# Mutating a minibinder against a DUF2267 domain-containing protein

Target, a DUF2267 domain-containing protein from the Terrabacteria group: MQYEEFIEKVRDRTQSTPATAAIATASTLTTLGERVSGGEAEDLASQLPKELKGQLSGQPQENAGSFSIDEFFQRVARREGVSNQQAQEHAKAVIRVISEAVTGGELKDVQSQLPVEFAPLFG

Starting binder: SEEEVEELRRELLRAYEEHREEGYEGVWKVAVLASEKLSEIEADPEITRFVEALIERRFREVRRRRQ

Modelled complex:
Amino acid sequence: MQYEEFIEKVRDRTQSTPATAAIATASTLTTLGERVSGGEAEDLASQLPKELKGQLSGQPQENAGSFSIDEFFQRVARREGVSNQQAQEHAKAVIRVISEAVTGGELKDVQSQLPVEFAPLFG
Amino acid sequence: SEEEVEELRRELLRAYEEHREEGYEGVWKVAVLASEKLSEIEADPEITRFVEALIERRFREVRRRRQ
């Protein structure tokens, strides 16, 4: 799946614009990369369009941490400049498109590293 | 602050111009920068609208040229 198709799928799921979809994708991937360990994030990123890889892997350690699902959505909302409810919808849409772009158990491996409270993010 | 908002506008415009010939890769780089800078200042609806308008304009320009 290429970058343009990825963004269009996010746009379609969020019923938004390409710009909103791109910002939502960047914000969600950055936040996910901060929450997930580098190994699982790198494996998942290897199956994404090259433009997206850097946001999921290589996040600064100062931003990394074990934070709640509530903090996850708050970070996405701040990064997009939208409401928390919108950020939740956008983040879930991005994760859904990732599930369409990757094969094997890579997304499930990422989910298995997260507390059960993160289950809504994965659908 | 007003200084931080104005600096953010300048950074985004500079990135927009710097990457204008890179197609969707350029649009992505602007979107990444925007997400980073928006998180550094508390949500400001005016700056959020500016960011969305700027990136949407670039998407439309890239899409038009690909036709």

None of these binders was made or tested, so every structure and binding effect here is a prediction.

## Helices 2 and 3 at the target surface

Round 1 tried I55→S/E56→Q, and interaction with the target was predicted to be strongly disfavoured compared with the starting design. On the binder's helix 3, I55 had rested against target A19 and I23, and E56 against target P18. The variant could not be placed reliably on the target. Replacing isoleucine with a small polar serine plausibly stripped away hydrophobic contact, though the mutations were not tested separately.

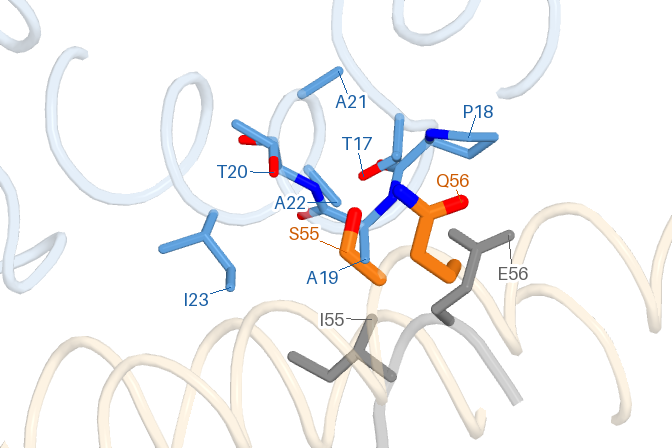
I55→S/E56→Q near target P18, A19 and I23, with old side chains in gray, new ones in orange and target residues in blue. In every panel, a dashed line is a polar contact in that particular model; the text goes by what most predictions agree on, which may be fewer bonds.

Round 2 made S39→Y on helix 2, and the model suggested about the same binding as the starting design, which remained the best design so far. Like the serine, the tyrosine lay against target R78 and R79, and its backbone added a hydrogen bond to R78. There seemed to be room for a ring here, but no evident reward.

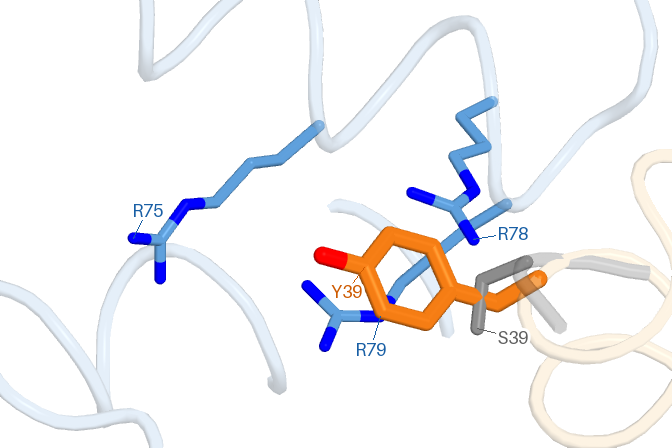
S39→Y beside target R75, R78 and R79.

With L38→E/E52→H in round 3, predicted affinity fell. Both binder positions had been peripheral, with L38 grazing the target from R78 to G81 and E52 brushing target A19, T20 and I23. The variant had no dependable binding position, and such faint original contacts did little to explain why.

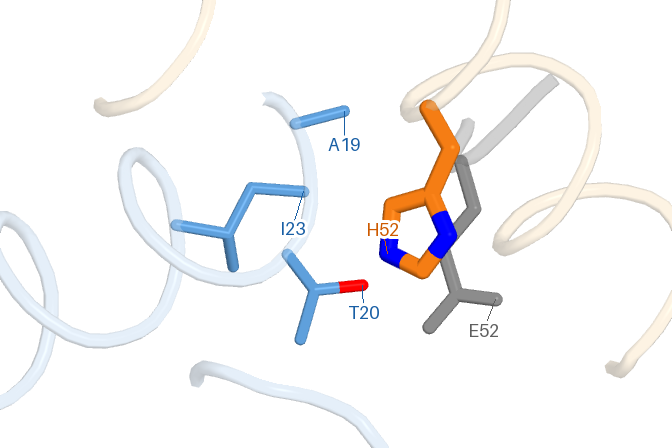
E52→H near target A19, T20 and I23.

In round 4, I55→Q/R63→F was computed to be highly detrimental to binding, and the complex became too uncertain to interpret. Binder R63 had only skimmed target P18, whereas I55 had sat against target A19 and I23. That made the polar amide at 55 the more obvious suspect, without clearing the phenylalanine.

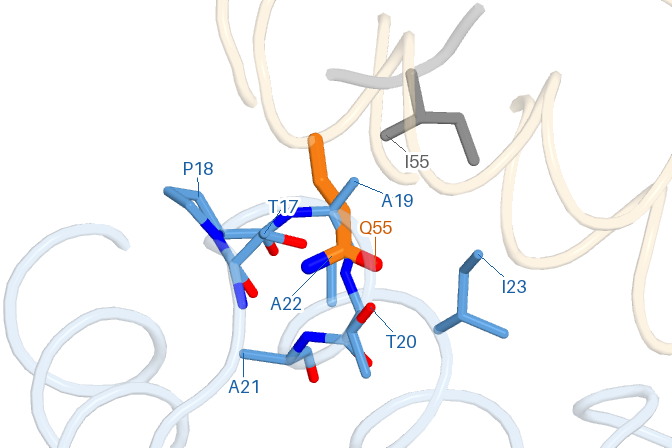
I55→Q near target A19, A22 and I23.

The A31→R variant of round 5 was predicted to perform worse than the best design so far. Binder A31, on helix 2, had met target A22, and with arginine there the model found no convincing arrangement. Two alanines in contact imply closely spaced backbones, probably with little room for a long, charged side chain.

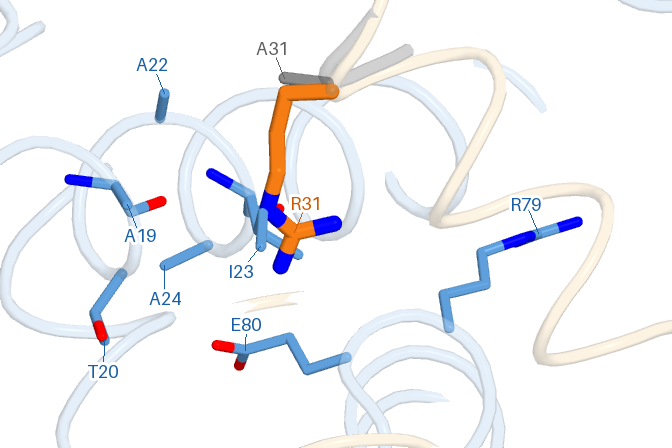
A31→R near target A22, I23 and R79.

## The binder's outer positions and the interface rim

Round 6 introduced E6→R/I47→V, under which interaction with the target was predicted to be favoured, and the variant became the best design so far. Neither binder position, on helices 1 and 3 respectively, touched the target consistently before or after. Elsewhere, binder L38 settled against target E80, and binder T48 gained a hydrogen bond to the backbone of target G81. An indirect shift in how the helices sat could account for this, but neither mutation could be credited alone.

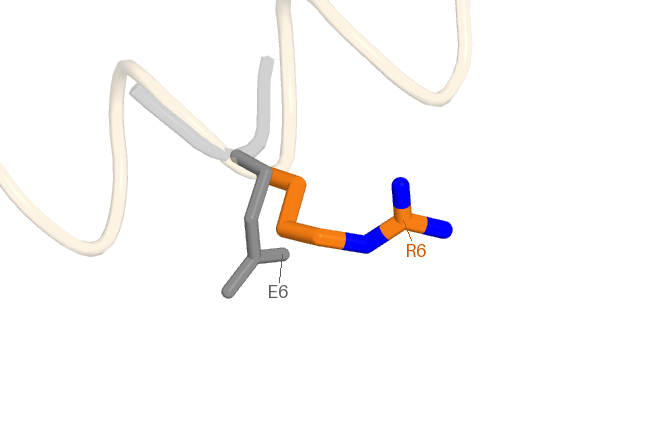
E6→R, with no target residue near enough to show.

Round 7 tested L38→W/E56→V, which appeared in the model to bind far less strongly than the best design so far. In that design, binder L38 touched target E80 and binder E56 hydrogen-bonded to the backbone of target A19. No trustworthy complex emerged for the variant. Tryptophan may have crowded the rim, and valine both lacks a hydrogen-bonding side chain and tends to suit helices less well.

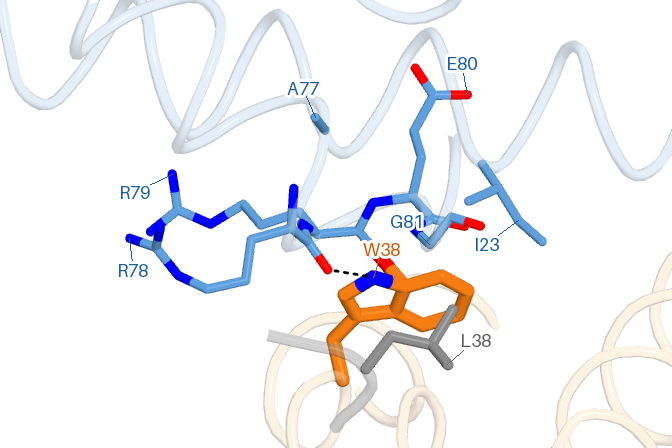
L38→W beside target R78, R79, E80 and G81.

For R58→Q in round 8, predicted affinity rose, and the mutation was carried forward. This helix 3 position had no lasting contact with the target as either residue, although neighbouring binder F59 regained a contact with target I7 that the starting design had made. The benefit belonged to this one mutation, but the contacts did not show how it arose.

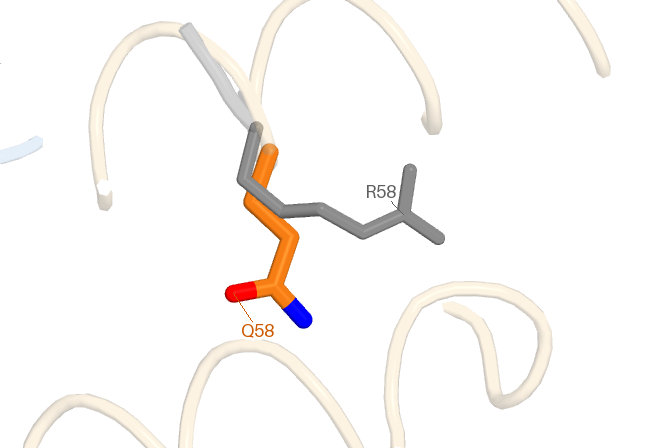
R58→Q, with no target residue within drawing range.

Round 9 paired L38→A/E56→D, a combination predicted to be very detrimental to binding. Binder A38 lost the leucine's contact with target E80 and only grazed target R78 and R79. Binder D56 kept the hydrogen bond to the target's A19 backbone, so that bond was evidently not enough to protect the design. Lost rim contact could have contributed, as could the poor helix-forming tendency of aspartate.

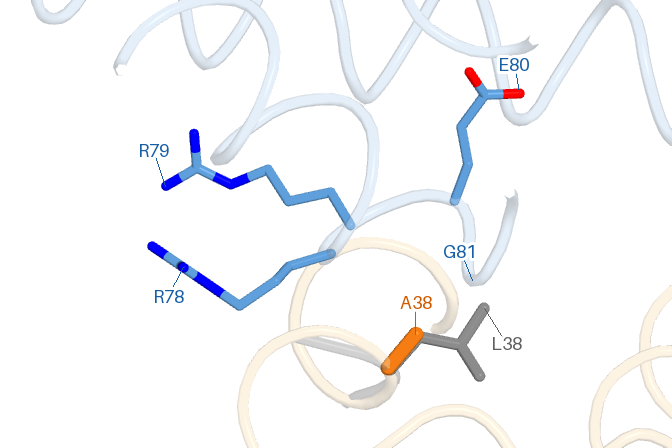
L38→A beside target R78, R79 and E80.

## The hydrophobic centre and the patch around target Y3

In round 10, A31→L/I55→E was expected to perform far worse than the best design so far. The original binder residues had covered target A22 (from position 31) and target A19 and I23 (from 55), and the variant could not be positioned with any certainty. Burying glutamate against nonpolar side chains is usually costly, and leucine may also have been too long. The pair could not tell these explanations apart.

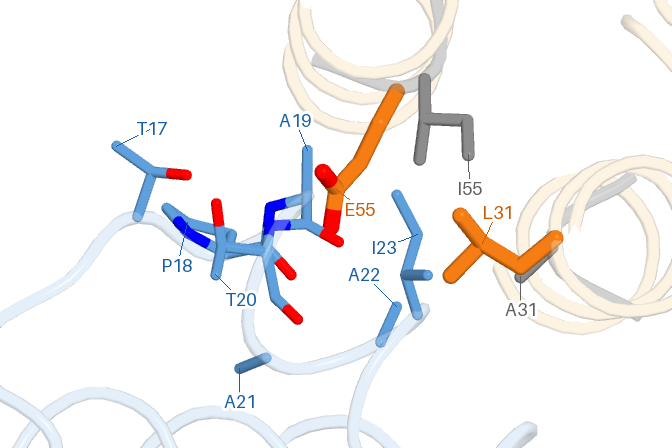
A31→L/I55→E near target A19, A22 and I23.

Under Y24→E/W28→K in round 11, the predicted interaction was heavily disfavoured. On helix 2, binder W28 had spread across target Y3, T25, A26, E51, L52 and Q55. Lysine retained Y3 and E51, including the hydrogen bond to the E51 backbone, but lost the rest. A slim chain was probably a poor substitute for the broad indole ring.

Binder E24 still touched target Y3 and E4 and hydrogen-bonded to the E4 backbone, but it put negative charge near target E4 and E51, a likely second penalty. A new contact from binder V27 to target Y3 and a salt bridge from binder R66 to target E4 did not compensate.

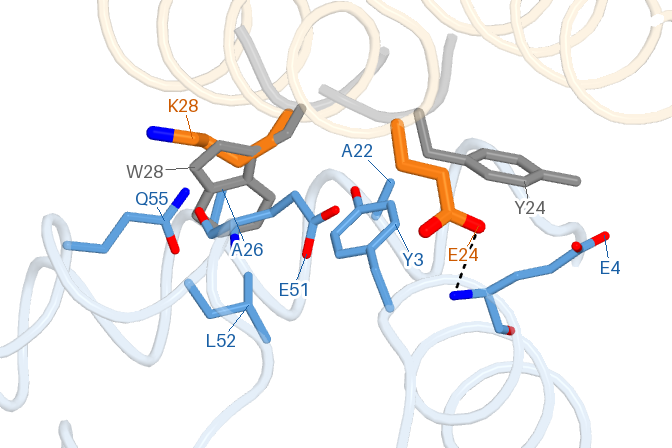
Y24→E/W28→K among target Y3, E4, A26, E51, L52 and Q55.

Round 12 tried I55→M/E56→K, and the modelled binding was much weaker than for the best design so far. Binder M55 still reached target A19 and I23, while binder K56 lost the hydrogen bond to A19 and hardly met that residue. The visible damage was at 56, although flexible methionine may also have fitted less snugly than branched isoleucine.

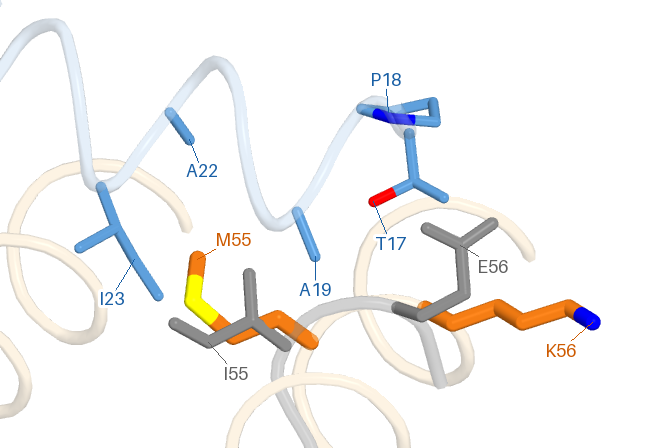
I55→M/E56→K near target P18, A19 and I23.

With Y24→T/F50→W in round 13, predicted affinity increased, making this the best design so far. Binder T24 stayed against target Y3 and E4 without the tyrosine's hydrogen bond to E4. Position 50, on the binder's helix 3, stayed out of regular contact with the target.

Binder T48 came to rest on target G81, but binder L38 left target E80, binder F59 left target I7, and binder R63 lost a salt bridge to target E4. These changes did not explain the gain, though they suggested that neither the ring at 24 nor those lost contacts were essential.

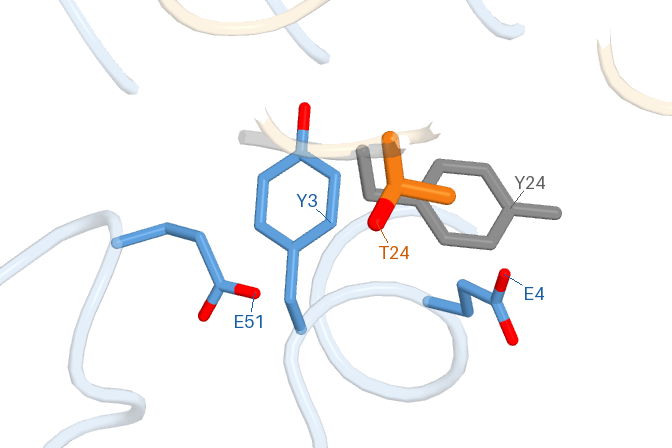
Y24→T beside target Y3, E4 and E51.

Round 14 tested I55→Q alone, and it was predicted to be detrimental to binding. Glutamine kept contact with target A19 but lost target I23. Binder E56 also lost its hydrogen bond to the A19 backbone, while binder S39 picked up target R78. With no second mutation involved, this was the clearest evidence that position 55 benefited from a nonpolar side chain reaching I23.

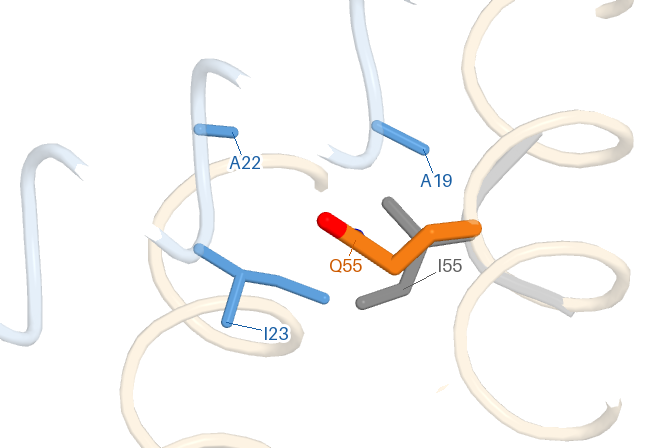
I55→Q beside target A19, A22 and I23.

Round 15's V32→S/I55→K variant was computed to perform much worse than the best design so far. Binder V32 had leaned on target Q55, and binder I55 on target A19 and I23. With both made polar, no reliable binding arrangement remained. A charge on that hydrophobic patch was a likely problem, but the serine's share was unknown.

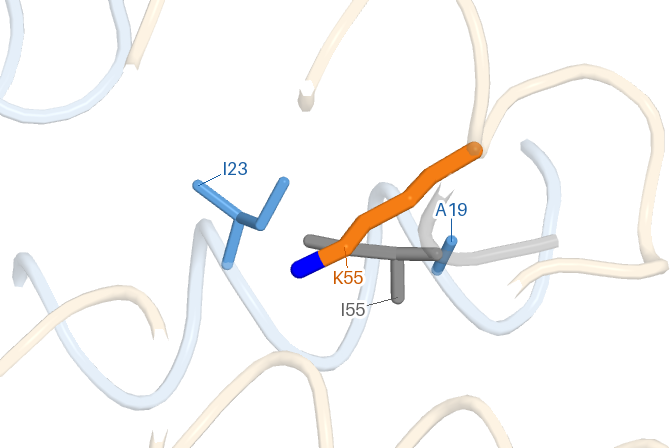
I55→K near target A19 and I23.

## The target's arginine edge and the surface around A22

Under S39→H in round 16, the computed interaction was disfavoured. Serine had by then touched only target R79. Histidine touched R78 as well and hydrogen-bonded to it through the binder backbone, while binder E42 gained a salt bridge to R78. These additions did not explain the decline. As with tyrosine earlier, extra contact along this edge failed to improve the design.

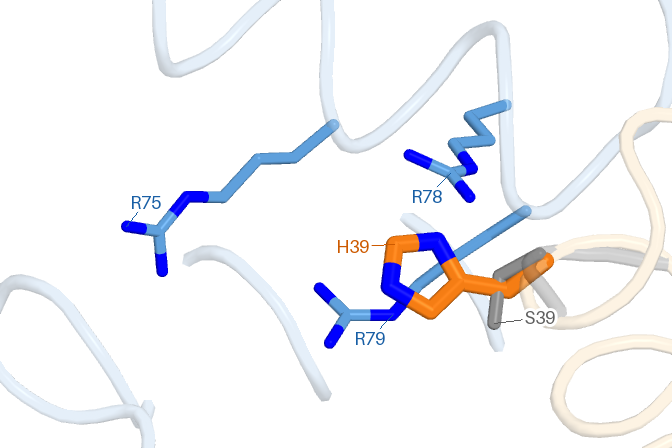
S39→H beside target R75, R78 and R79.

Round 17 made A31→Y, which was predicted to bind far less strongly than the best design so far. Where binder A31 had fitted against target A22, tyrosine left the model without a credible complex. Together with the arginine result, this pointed to a size limit at position 31.

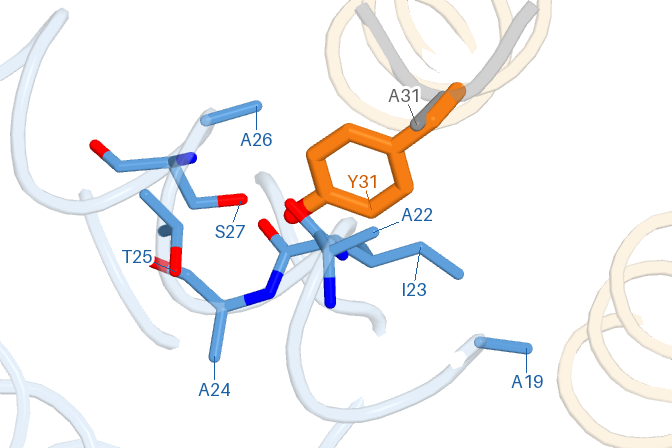
A31→Y near target A22, I23 and A26.

For A31→V/E56→M in round 18, predicted affinity rose, and both mutations were kept. Binder V31 held on to target A22 and also reached I23, so a compact branched side chain apparently fitted the space. Binder M56 exchanged the hydrogen bond to target A19 for close contact along target T17, P18 and A19, a stretch that could suit a flexible nonpolar chain. Binder E52 also moved against target T17 and A19, hydrogen-bonding to T17. Either mutation, or both, could have produced the gain.

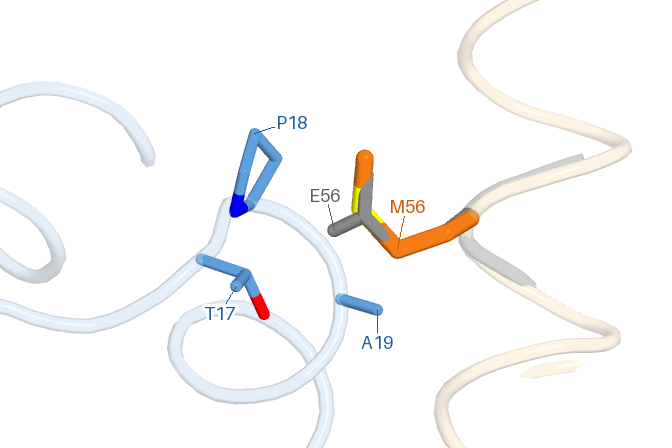
E56→M beside target T17, P18 and A19.

## What this target wants from a binder

The best design overall carried E6→R/Y24→T/A31→V/I47→V/F50→W/E56→M/R58→Q. It had a confidently modelled interface and was predicted to bind far better than the starting design.

Final binder: SEEEVRELRRELLRAYEEHREEGTEGVWKVVVLASEKLSEIEADPEVTRWVEALIMRQFREVRRRRQ

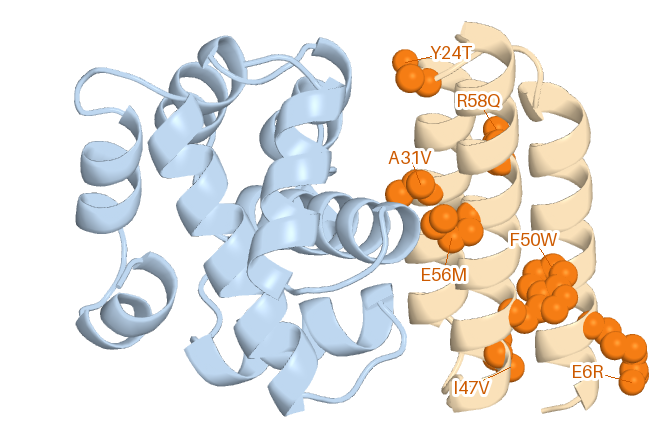
The whole final complex, with the target in pale blue, the binder in pale orange and side chains that differ from the start as orange spheres.

The predictions favoured a closely fitted hydrophobic centre on binder helices 2 and 3. Binder W28 supplied a broad aromatic surface against target Y3, A22, T25, A26, E51, L52 and Q55, though it was only ever replaced as part of a pair. Binder I55 covered target A19 and I23, and every variant that replaced it fared worse. Position 31 suited a small nonpolar residue, alanine or valine, facing target A22. Methionine at 56, which arrived with V31, joined binder F59 over target P18 and A19, while binder V32 met target Q55.

Polar contacts surrounded that centre: binder S35 to target S27, binder T48 to the target's G81 backbone, binder E52 to target T17, and binder R66 to target E4. None was tested in isolation. Small neutral residues sufficed at binder positions 24 and 39, and mutations away from the interface also helped, for reasons that stayed unclear.

The predictions argued against large side chains at 31, polar or charged ones at 55, and histidine at 39. Less certainly, since these came in pairs, they discouraged replacing L38, giving up the ring at 28, and placing an acid at 24 beside target E4 and E51.